# Mutations in a minibinder against a peptidase M15A domain protein

The target is the Peptidase M15A C-terminal domain-containing protein from the FCB group.

Target sequence: MDKIKRIKLTANLYADEYIPRELYFKYQHKPHLLIGMLDRRLIMADQLLRDKFGPVTINNWIAGGDRQWSGIRTPDSSYYSFLSQHPWGRASDKIFRDATADEVRDYIAKNWQTLGITCIEANVDWVHSDTRWWTGNELLIVYP

Starting binder: SIEEEIVAAFKKMSKEELAKVGRDLPVGGQHDVLDILHRFLQTLPYEEGQEVLESFWSPILYDDSL

This is the structural model for those sequences.
């Protein structure tokens, strides 16, 4: 297994979890560029969810998994769209080991202002949340 | 307001100028201006919005100038 130097963002979260494999390798020698691609509000919100619900998977390519587009997306992704917050570093798709997506979404709906999360996707098996601009009084819910 | 002035400025920009703003913001930019840019981009026809976003990523992915 190759030894890759990881860039720590929070107590439990690393930059490779938010950045696709090739982009990470291209810029691993300039870690501040990689960190600067990510909204700090997204990272802090995800750490708060991790504190509440336990271990979470976003990307897993560094551990040999197939997932690399659960944070930032570039034009190389079939999921790429300017309508998505993923290309702007403000969204993550999360799988929690010890909680269901519905349990996490229910918690987000009750606590979104404190978490700094402004949008979630409904009716999917993962937890999509993002920190997009939103001035409404209720959490924005998108139906994919 | 300052937000209205920023939106008016974006409306006057070419696609190349908009892409440059997008390129400069994520690497070390100001998140409030990025929020306003994203709201503006969502008013564009789909293909125009995609062109702006692709202009943002193209130098990062395919140009060694960074």
């Amino acid at each position: 297994m190759d030894k890759i130097k990881r860039i720590k963002l929070t107590a439990n979260l690393y930059a490779d979890e938010y950045i696709p494999r090739e982009l990470y390798f291209k810029y691993q020698h300039k870690p501040h560029l990689l960190i600067g691609m990510l909204d700090r509000r997204l990272i802090m919100a995800d750490q708060l969810l991790r504190d509440k619900f336990g271990p979470v998977t976003i990307n897993n390519w560094i551990a040999g998994g197939d997932r690399q587009w659960s944070g930032i997306r570039t034009p190389d992704s079939s999921y790429y769209s300017f309508l998505s917050q993923h290309p702007w570093g403000r969204a993550s798709d999360k799988i929690f080991r010890d909680a269901t997506a519905d349990e996490v979404r229910d918690y987000i709906a009750k606590n979104w202002q404190t978490l700094g999360i402004t949008c979630i996707e409904a009716n999917v098996d993962w937890v999509h949340s993002d920190t997009r601009w939103w001035t409404g009084n209720e959490l924005l819910i998108v139906y994919p | 307001s300052i937000e209205e002035e920023i939106v008016a400025a974006f409306k006057k920009m070419s696609k190349e100028e908009l892409a440059k703003v997008g390129r400069d913001l994520p690497v070390g930019g100001q998140h409030d201006v990025l929020d306003i840019l994203h709201r503006f981009l969502q008013t564009l026809p789909y293909e125009e919005g995609q062109e702006v976003l692709e202009s943002f990523w193209s130098p990062i992915l395919y140009d060694d100038s960074l």

All structures and outcomes here come from comparing computed predictions, not from measurement.

## L34Y

Where does the binder mutation L34Y land relative to the reference, the best design so far, which at this point is the starting binder?

Result: On par in predicted binding, so L34 stays. Neither leucine nor tyrosine at this helix 3 position gives a reliable placement on the target, leaving no contacts to compare.

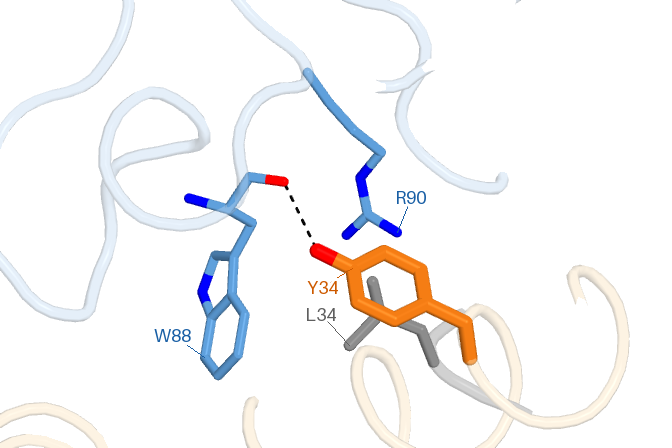
L34Y near target W88 and R90, with the old side chain gray, the new one orange and target residues blue. The close-ups each come from a single predicted structure, whose polar contacts are dashed; the text follows the consensus of the predictions, so the two can differ.

## D64H

Does D64H give the binder better predicted affinity than the reference has?

Result: No, predicted affinity is poorer, and D64 stays. The mutation removes a negative charge from the binder's C-terminal loop, but with both complexes uncertain, contacts cannot explain the drop.

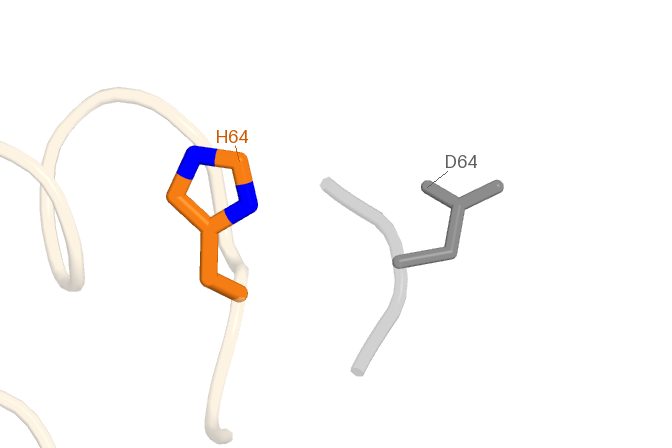
D64H, with the old binder laid onto the new pose and no target residue close enough to draw.

## W57M

Which is predicted to bind more strongly, the W57M candidate or the reference?

Result: The reference, so W57 is retained. Methionine replaces a broad aromatic ring on helix 4, but neither design docks convincingly enough to show what is lost.

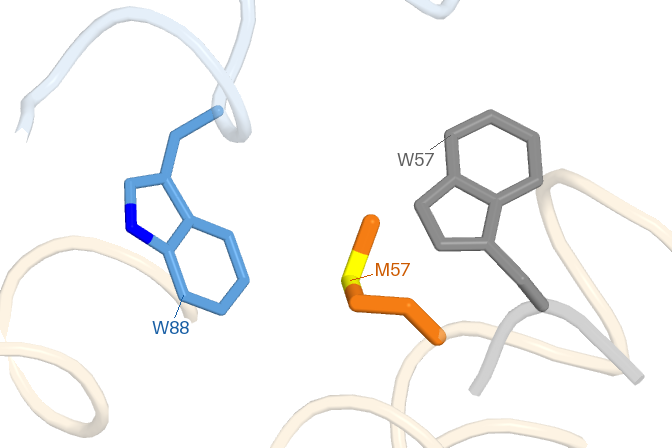
W57M and target W88, with the old binder laid onto the new pose.

## P26M

Where does the P26M candidate fall relative to the reference?

Result: Far above it in predicted binding, and it becomes the reference. The binder, unsettled with proline, now takes a defined position, with M26 of helix 2 against target M37 and W88. Methionine probably supplies a flexible, nonpolar fit to this patch, and removing proline may also steady the helix.

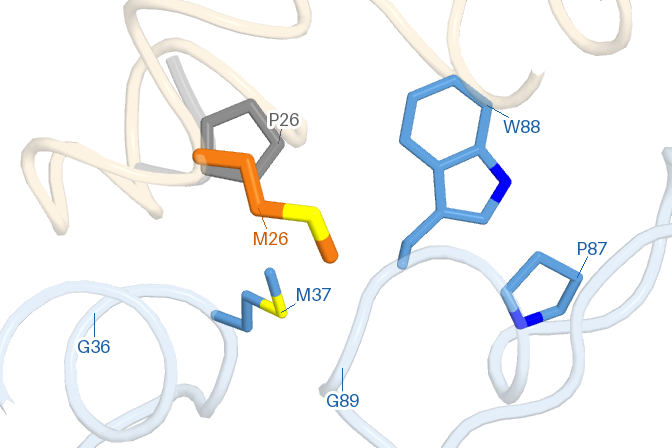
P26M among target G36, M37, P87, W88 and G89.

## I60G

Does I60G improve on the reference's modelled affinity?

Result: No, it lowers it, and I60 stays. This helix 4 isoleucine rests against target Y27, with which it also shares a backbone hydrogen bond; glycine holds no lasting contact. Elsewhere, binder Q50 and F56 gain contacts while D35, W57 and L61 lose some. Glycine likely both uncovers the tyrosine ring and loosens the helix.

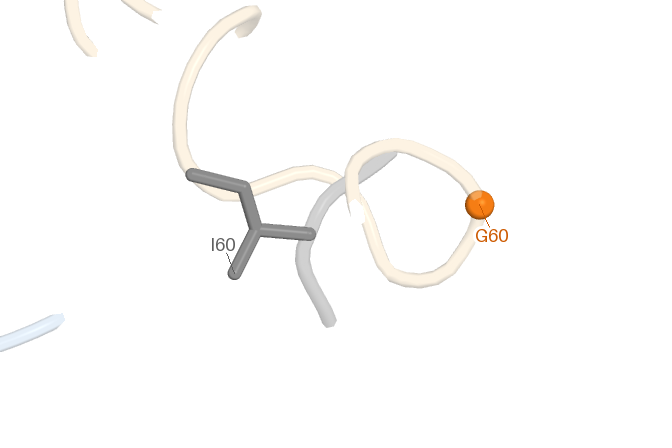
I60G, with the old binder overlaid on the new pose and no target residue within drawing range.

## L34W

Between the L34W candidate and the reference, which binds more strongly in the predictions?

Result: The reference, which keeps L34. Both side chains meet target W88, but with tryptophan, binder M26 leaves target W88, binder W57 leaves target P87, and binder D35 loses its hydrogen bond to the target W133 backbone. The larger ring may crowd the interface.

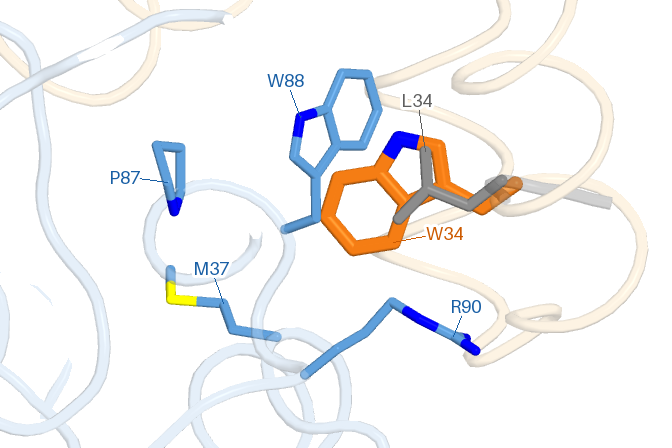
L34W beside target M37, P87, W88 and R90.

## H31S

Where does H31S place the binder against the reference?

Result: Far below it in predicted binding, so H31 remains. From helix 3, histidine hydrogen bonds to the backbone of target G36 and D39 and lies against target L38 and D39. Serine only grazes target D39 and R41, and binder M26 loses target W88. Although serine can hydrogen bond, it seems too short to reach this backbone or fill the space.

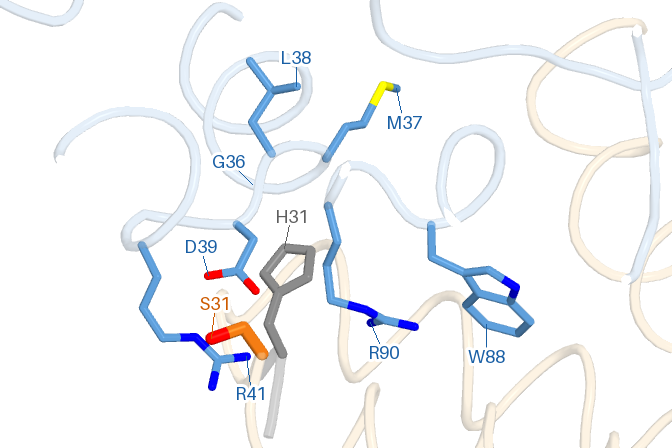
H31S with target G36, M37, L38, D39 and R41.

## L66W

Is affinity expected to be better with L66W than in the reference?

Result: No, about equal, and L66 stays. Either terminal residue touches target Y27 and has a backbone hydrogen bond with target K30. Tryptophan adds target L33, and binder H31 gains a bond to the target L38 backbone. These gains may be offset as binder M26 leaves target W88 and binder D63 loses its bond to target K26.

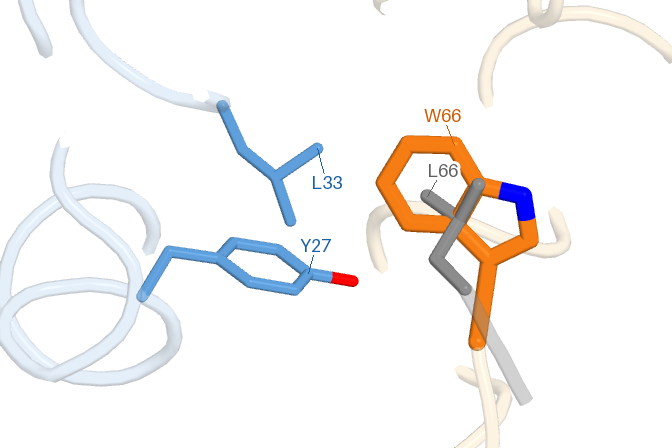
L66W next to target Y27 and L33.

## M26W

Which holds the target more strongly, the M26W candidate or the reference?

Result: The reference is predicted to, so M26 is kept. Methionine reaches target M37 and W88, whereas tryptophan keeps only M37, although binder Q50 picks up target F82. A flexible chain may fit this site better than a bulky, rigid ring.

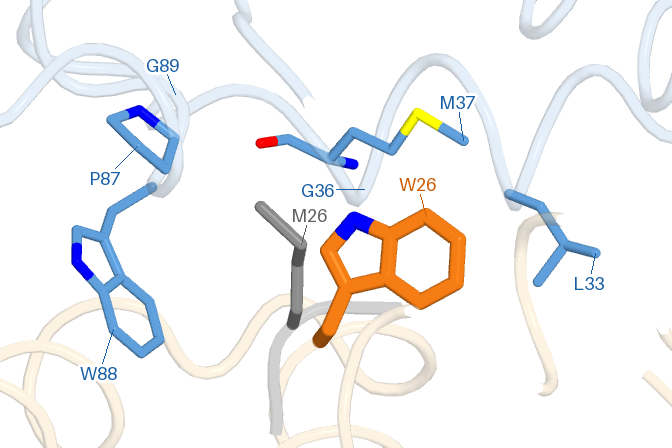
M26W among target L33, G36, M37, P87 and W88.

## L53R

Where does the L53R candidate stand relative to the reference?

Result: Level in predicted binding, so arginine is not adopted. Leucine on helix 4 touches target Y80, F82, P87 and W88. Arginine keeps all but Y80, presumably through its nonpolar stem, and hydrogen bonds to the P87 backbone. Binder W57 gains target Y80 while binder D35 and Y46 lose contacts, apparently an even trade.

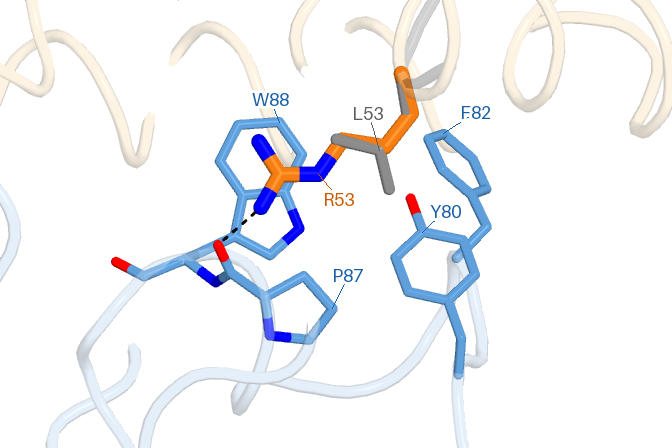
L53R facing target Y80, F82, P87 and W88.

## F56M

Does F56M give better affinity than the reference has?

Result: Yes, predicted affinity improves, and F56M joins P26M in the reference. Phenylalanine on helix 4 has no consistent partner, while methionine settles against target W88, perhaps because it can bend toward the ring. Binder Q50 gains target F82, binder M26 releases target W88, and binder W57 trades packing on target P87 for a hydrogen bond to its backbone.

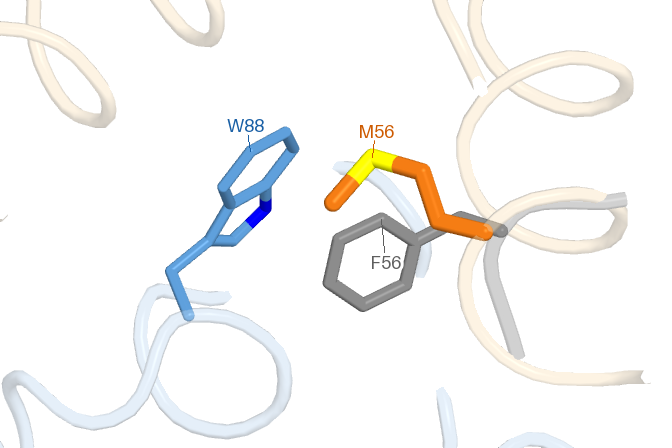
F56M beside target W88.

## W57N

Of the W57N candidate and the reference, which is the stronger predicted binder?

Result: The reference, by a wide margin, and W57 stays. Tryptophan spreads across target L23, M37, I72, T74 and P75 and bonds to the target P87 backbone. With asparagine, the binder can no longer be placed reliably. Together with W57M, this suggests that smaller side chains cannot replace the broad ring.

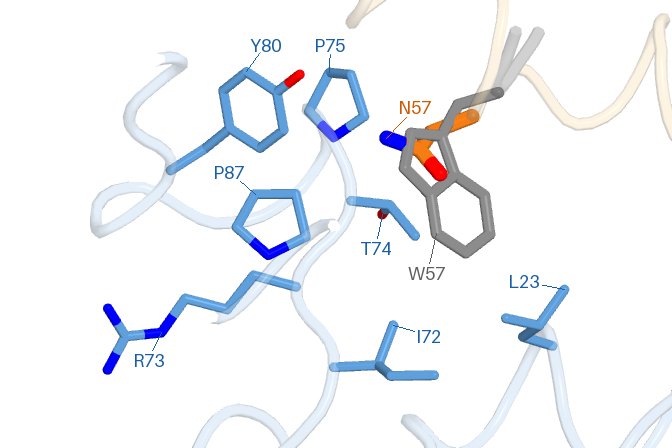
W57N among target L23, I72, T74, P75 and P87.

## E54A

Where does E54A land in relation to the reference?

Result: On par in the predictions, and E54 stays. Glutamate and alanine at this helix 4 position both merely brush target P75 and Y80, so the charge seems to contribute little.

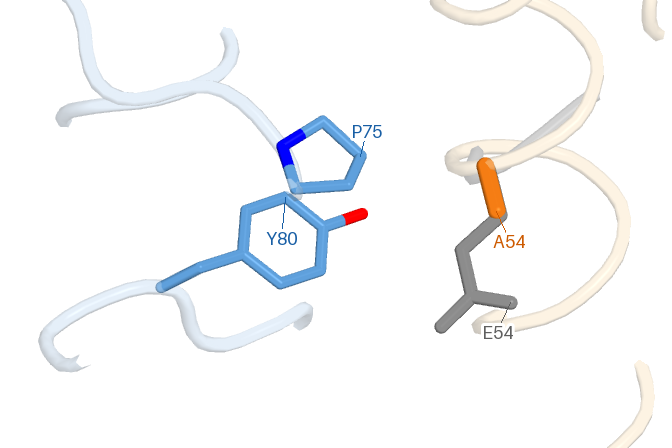
E54A near target P75 and Y80.

## M56Y

Does M56Y raise computed affinity above that of the reference?

Result: No, it falls, and M56 is retained. Tyrosine loses methionine's contact with target W88 and finds no stable substitute. Binder W57 returns from bonding to target P87 to resting on it, and binder M26 gains target G36. Like phenylalanine, tyrosine may be too rigid to reach the target's ring from here.

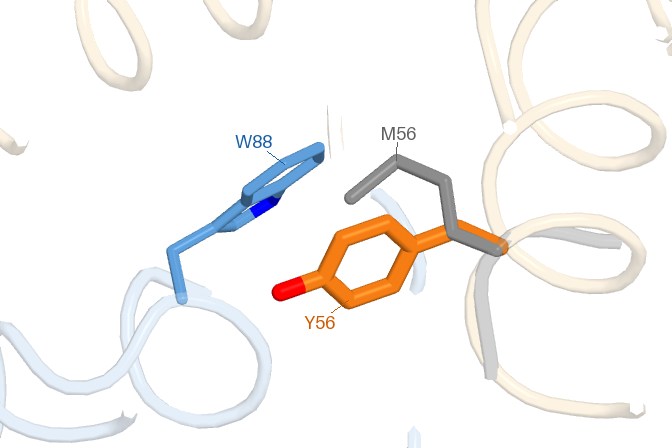
M56Y beside target W88.

## L61F

Which is expected to bind more tightly, the L61F candidate or the reference?

Result: The reference, by far, so L61 stays. Leucine on helix 4 touches only target T74. Phenylalanine adds target E22, L23 and D76, and binder H38 and Q50 gain hydrogen bonds to the target F82 backbone. The added contacts do not explain the loss, though pressing a nonpolar ring against acidic residues may be costly.

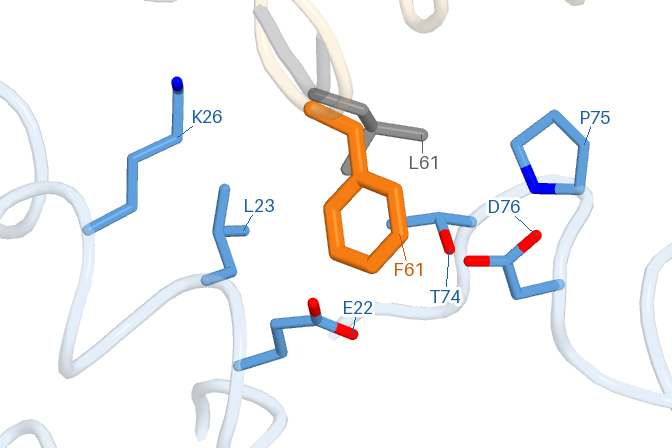
L61F among target E22, L23, T74 and D76.

## L53A

Where does the L53A candidate rank against the reference?

Result: Above it in predicted binding, and L53A is carried forward. Alanine keeps target F82 but gives up target Y80, P87 and W88. Binder H31 gains target M37, and binder H38 gains target Q85 and a bond to the F82 backbone, while binder L41 loses F82 and binder W57 its bond to P87. Unlike leucine or arginine, a small residue may let helix 3 seat better.

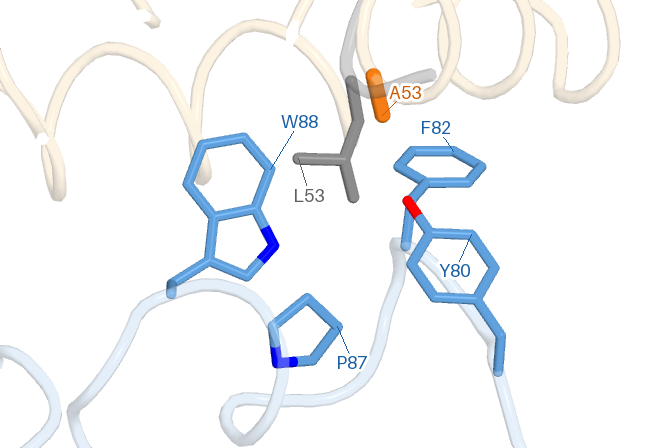
L53A facing target Y80, F82, P87 and W88.

## E54D

Does E54D offer better predicted affinity than the reference?

Result: No, about the same, and E54 stays. Glutamate now leans on target P75, whereas the shorter aspartate hydrogen bonds to target Y80. One interaction appears to be worth about as much as the other.

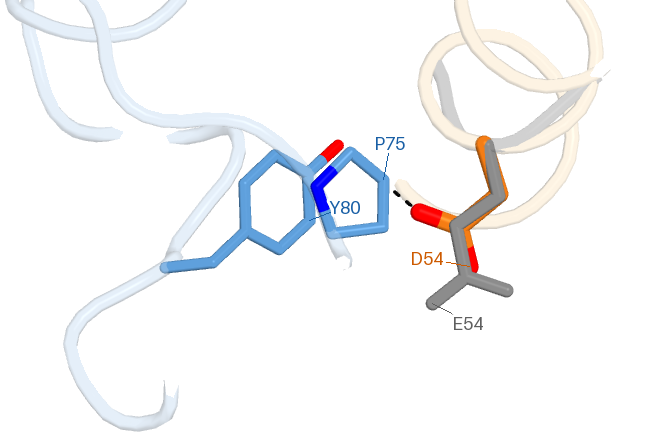
E54D near target P75 and Y80.

## Which design ranks highest?

The design combining P26M, L53A and F56M has a confidently modelled interface and is predicted to bind far better than the starting binder.

Final binder: SIEEEIVAAFKKMSKEELAKVGRDLMVGGQHDVLDILHRFLQTLPYEEGQEVAESMWSPILYDDSL

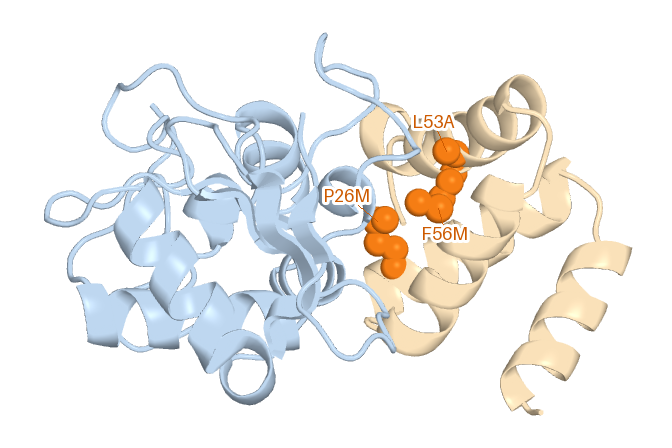
The final complex, with the target pale blue, the binder pale orange and side chains that differ from the start as orange spheres.

## What does this target want from a binder?

The predictions favor flexible, medium-sized nonpolar side chains around target M37 and W88: methionine at binder positions 26 and 56, and leucine at 34. They favor a small alanine at 53, against target F82.

Binder H31 and W57 appear to be anchors, histidine bonding to the target backbone at G36 and tryptophan covering target L23, I72, T74, P75 and P87. Aliphatic binder I60 and L61 suit target Y27 and T74. The final model also pairs binder D32 and D35 with target R41 and R90 in salt bridges, though no candidate tests them. Binder positions 54 and 66 tolerate the mutations tried.

The predictions argue against shrinking the anchors, against proline at binder position 26 or glycine at 60, and against tryptophan at 26 or 34, phenylalanine or tyrosine at 56, and phenylalanine at 61. They favor a side chain that fits its site over one that simply touches more of the target.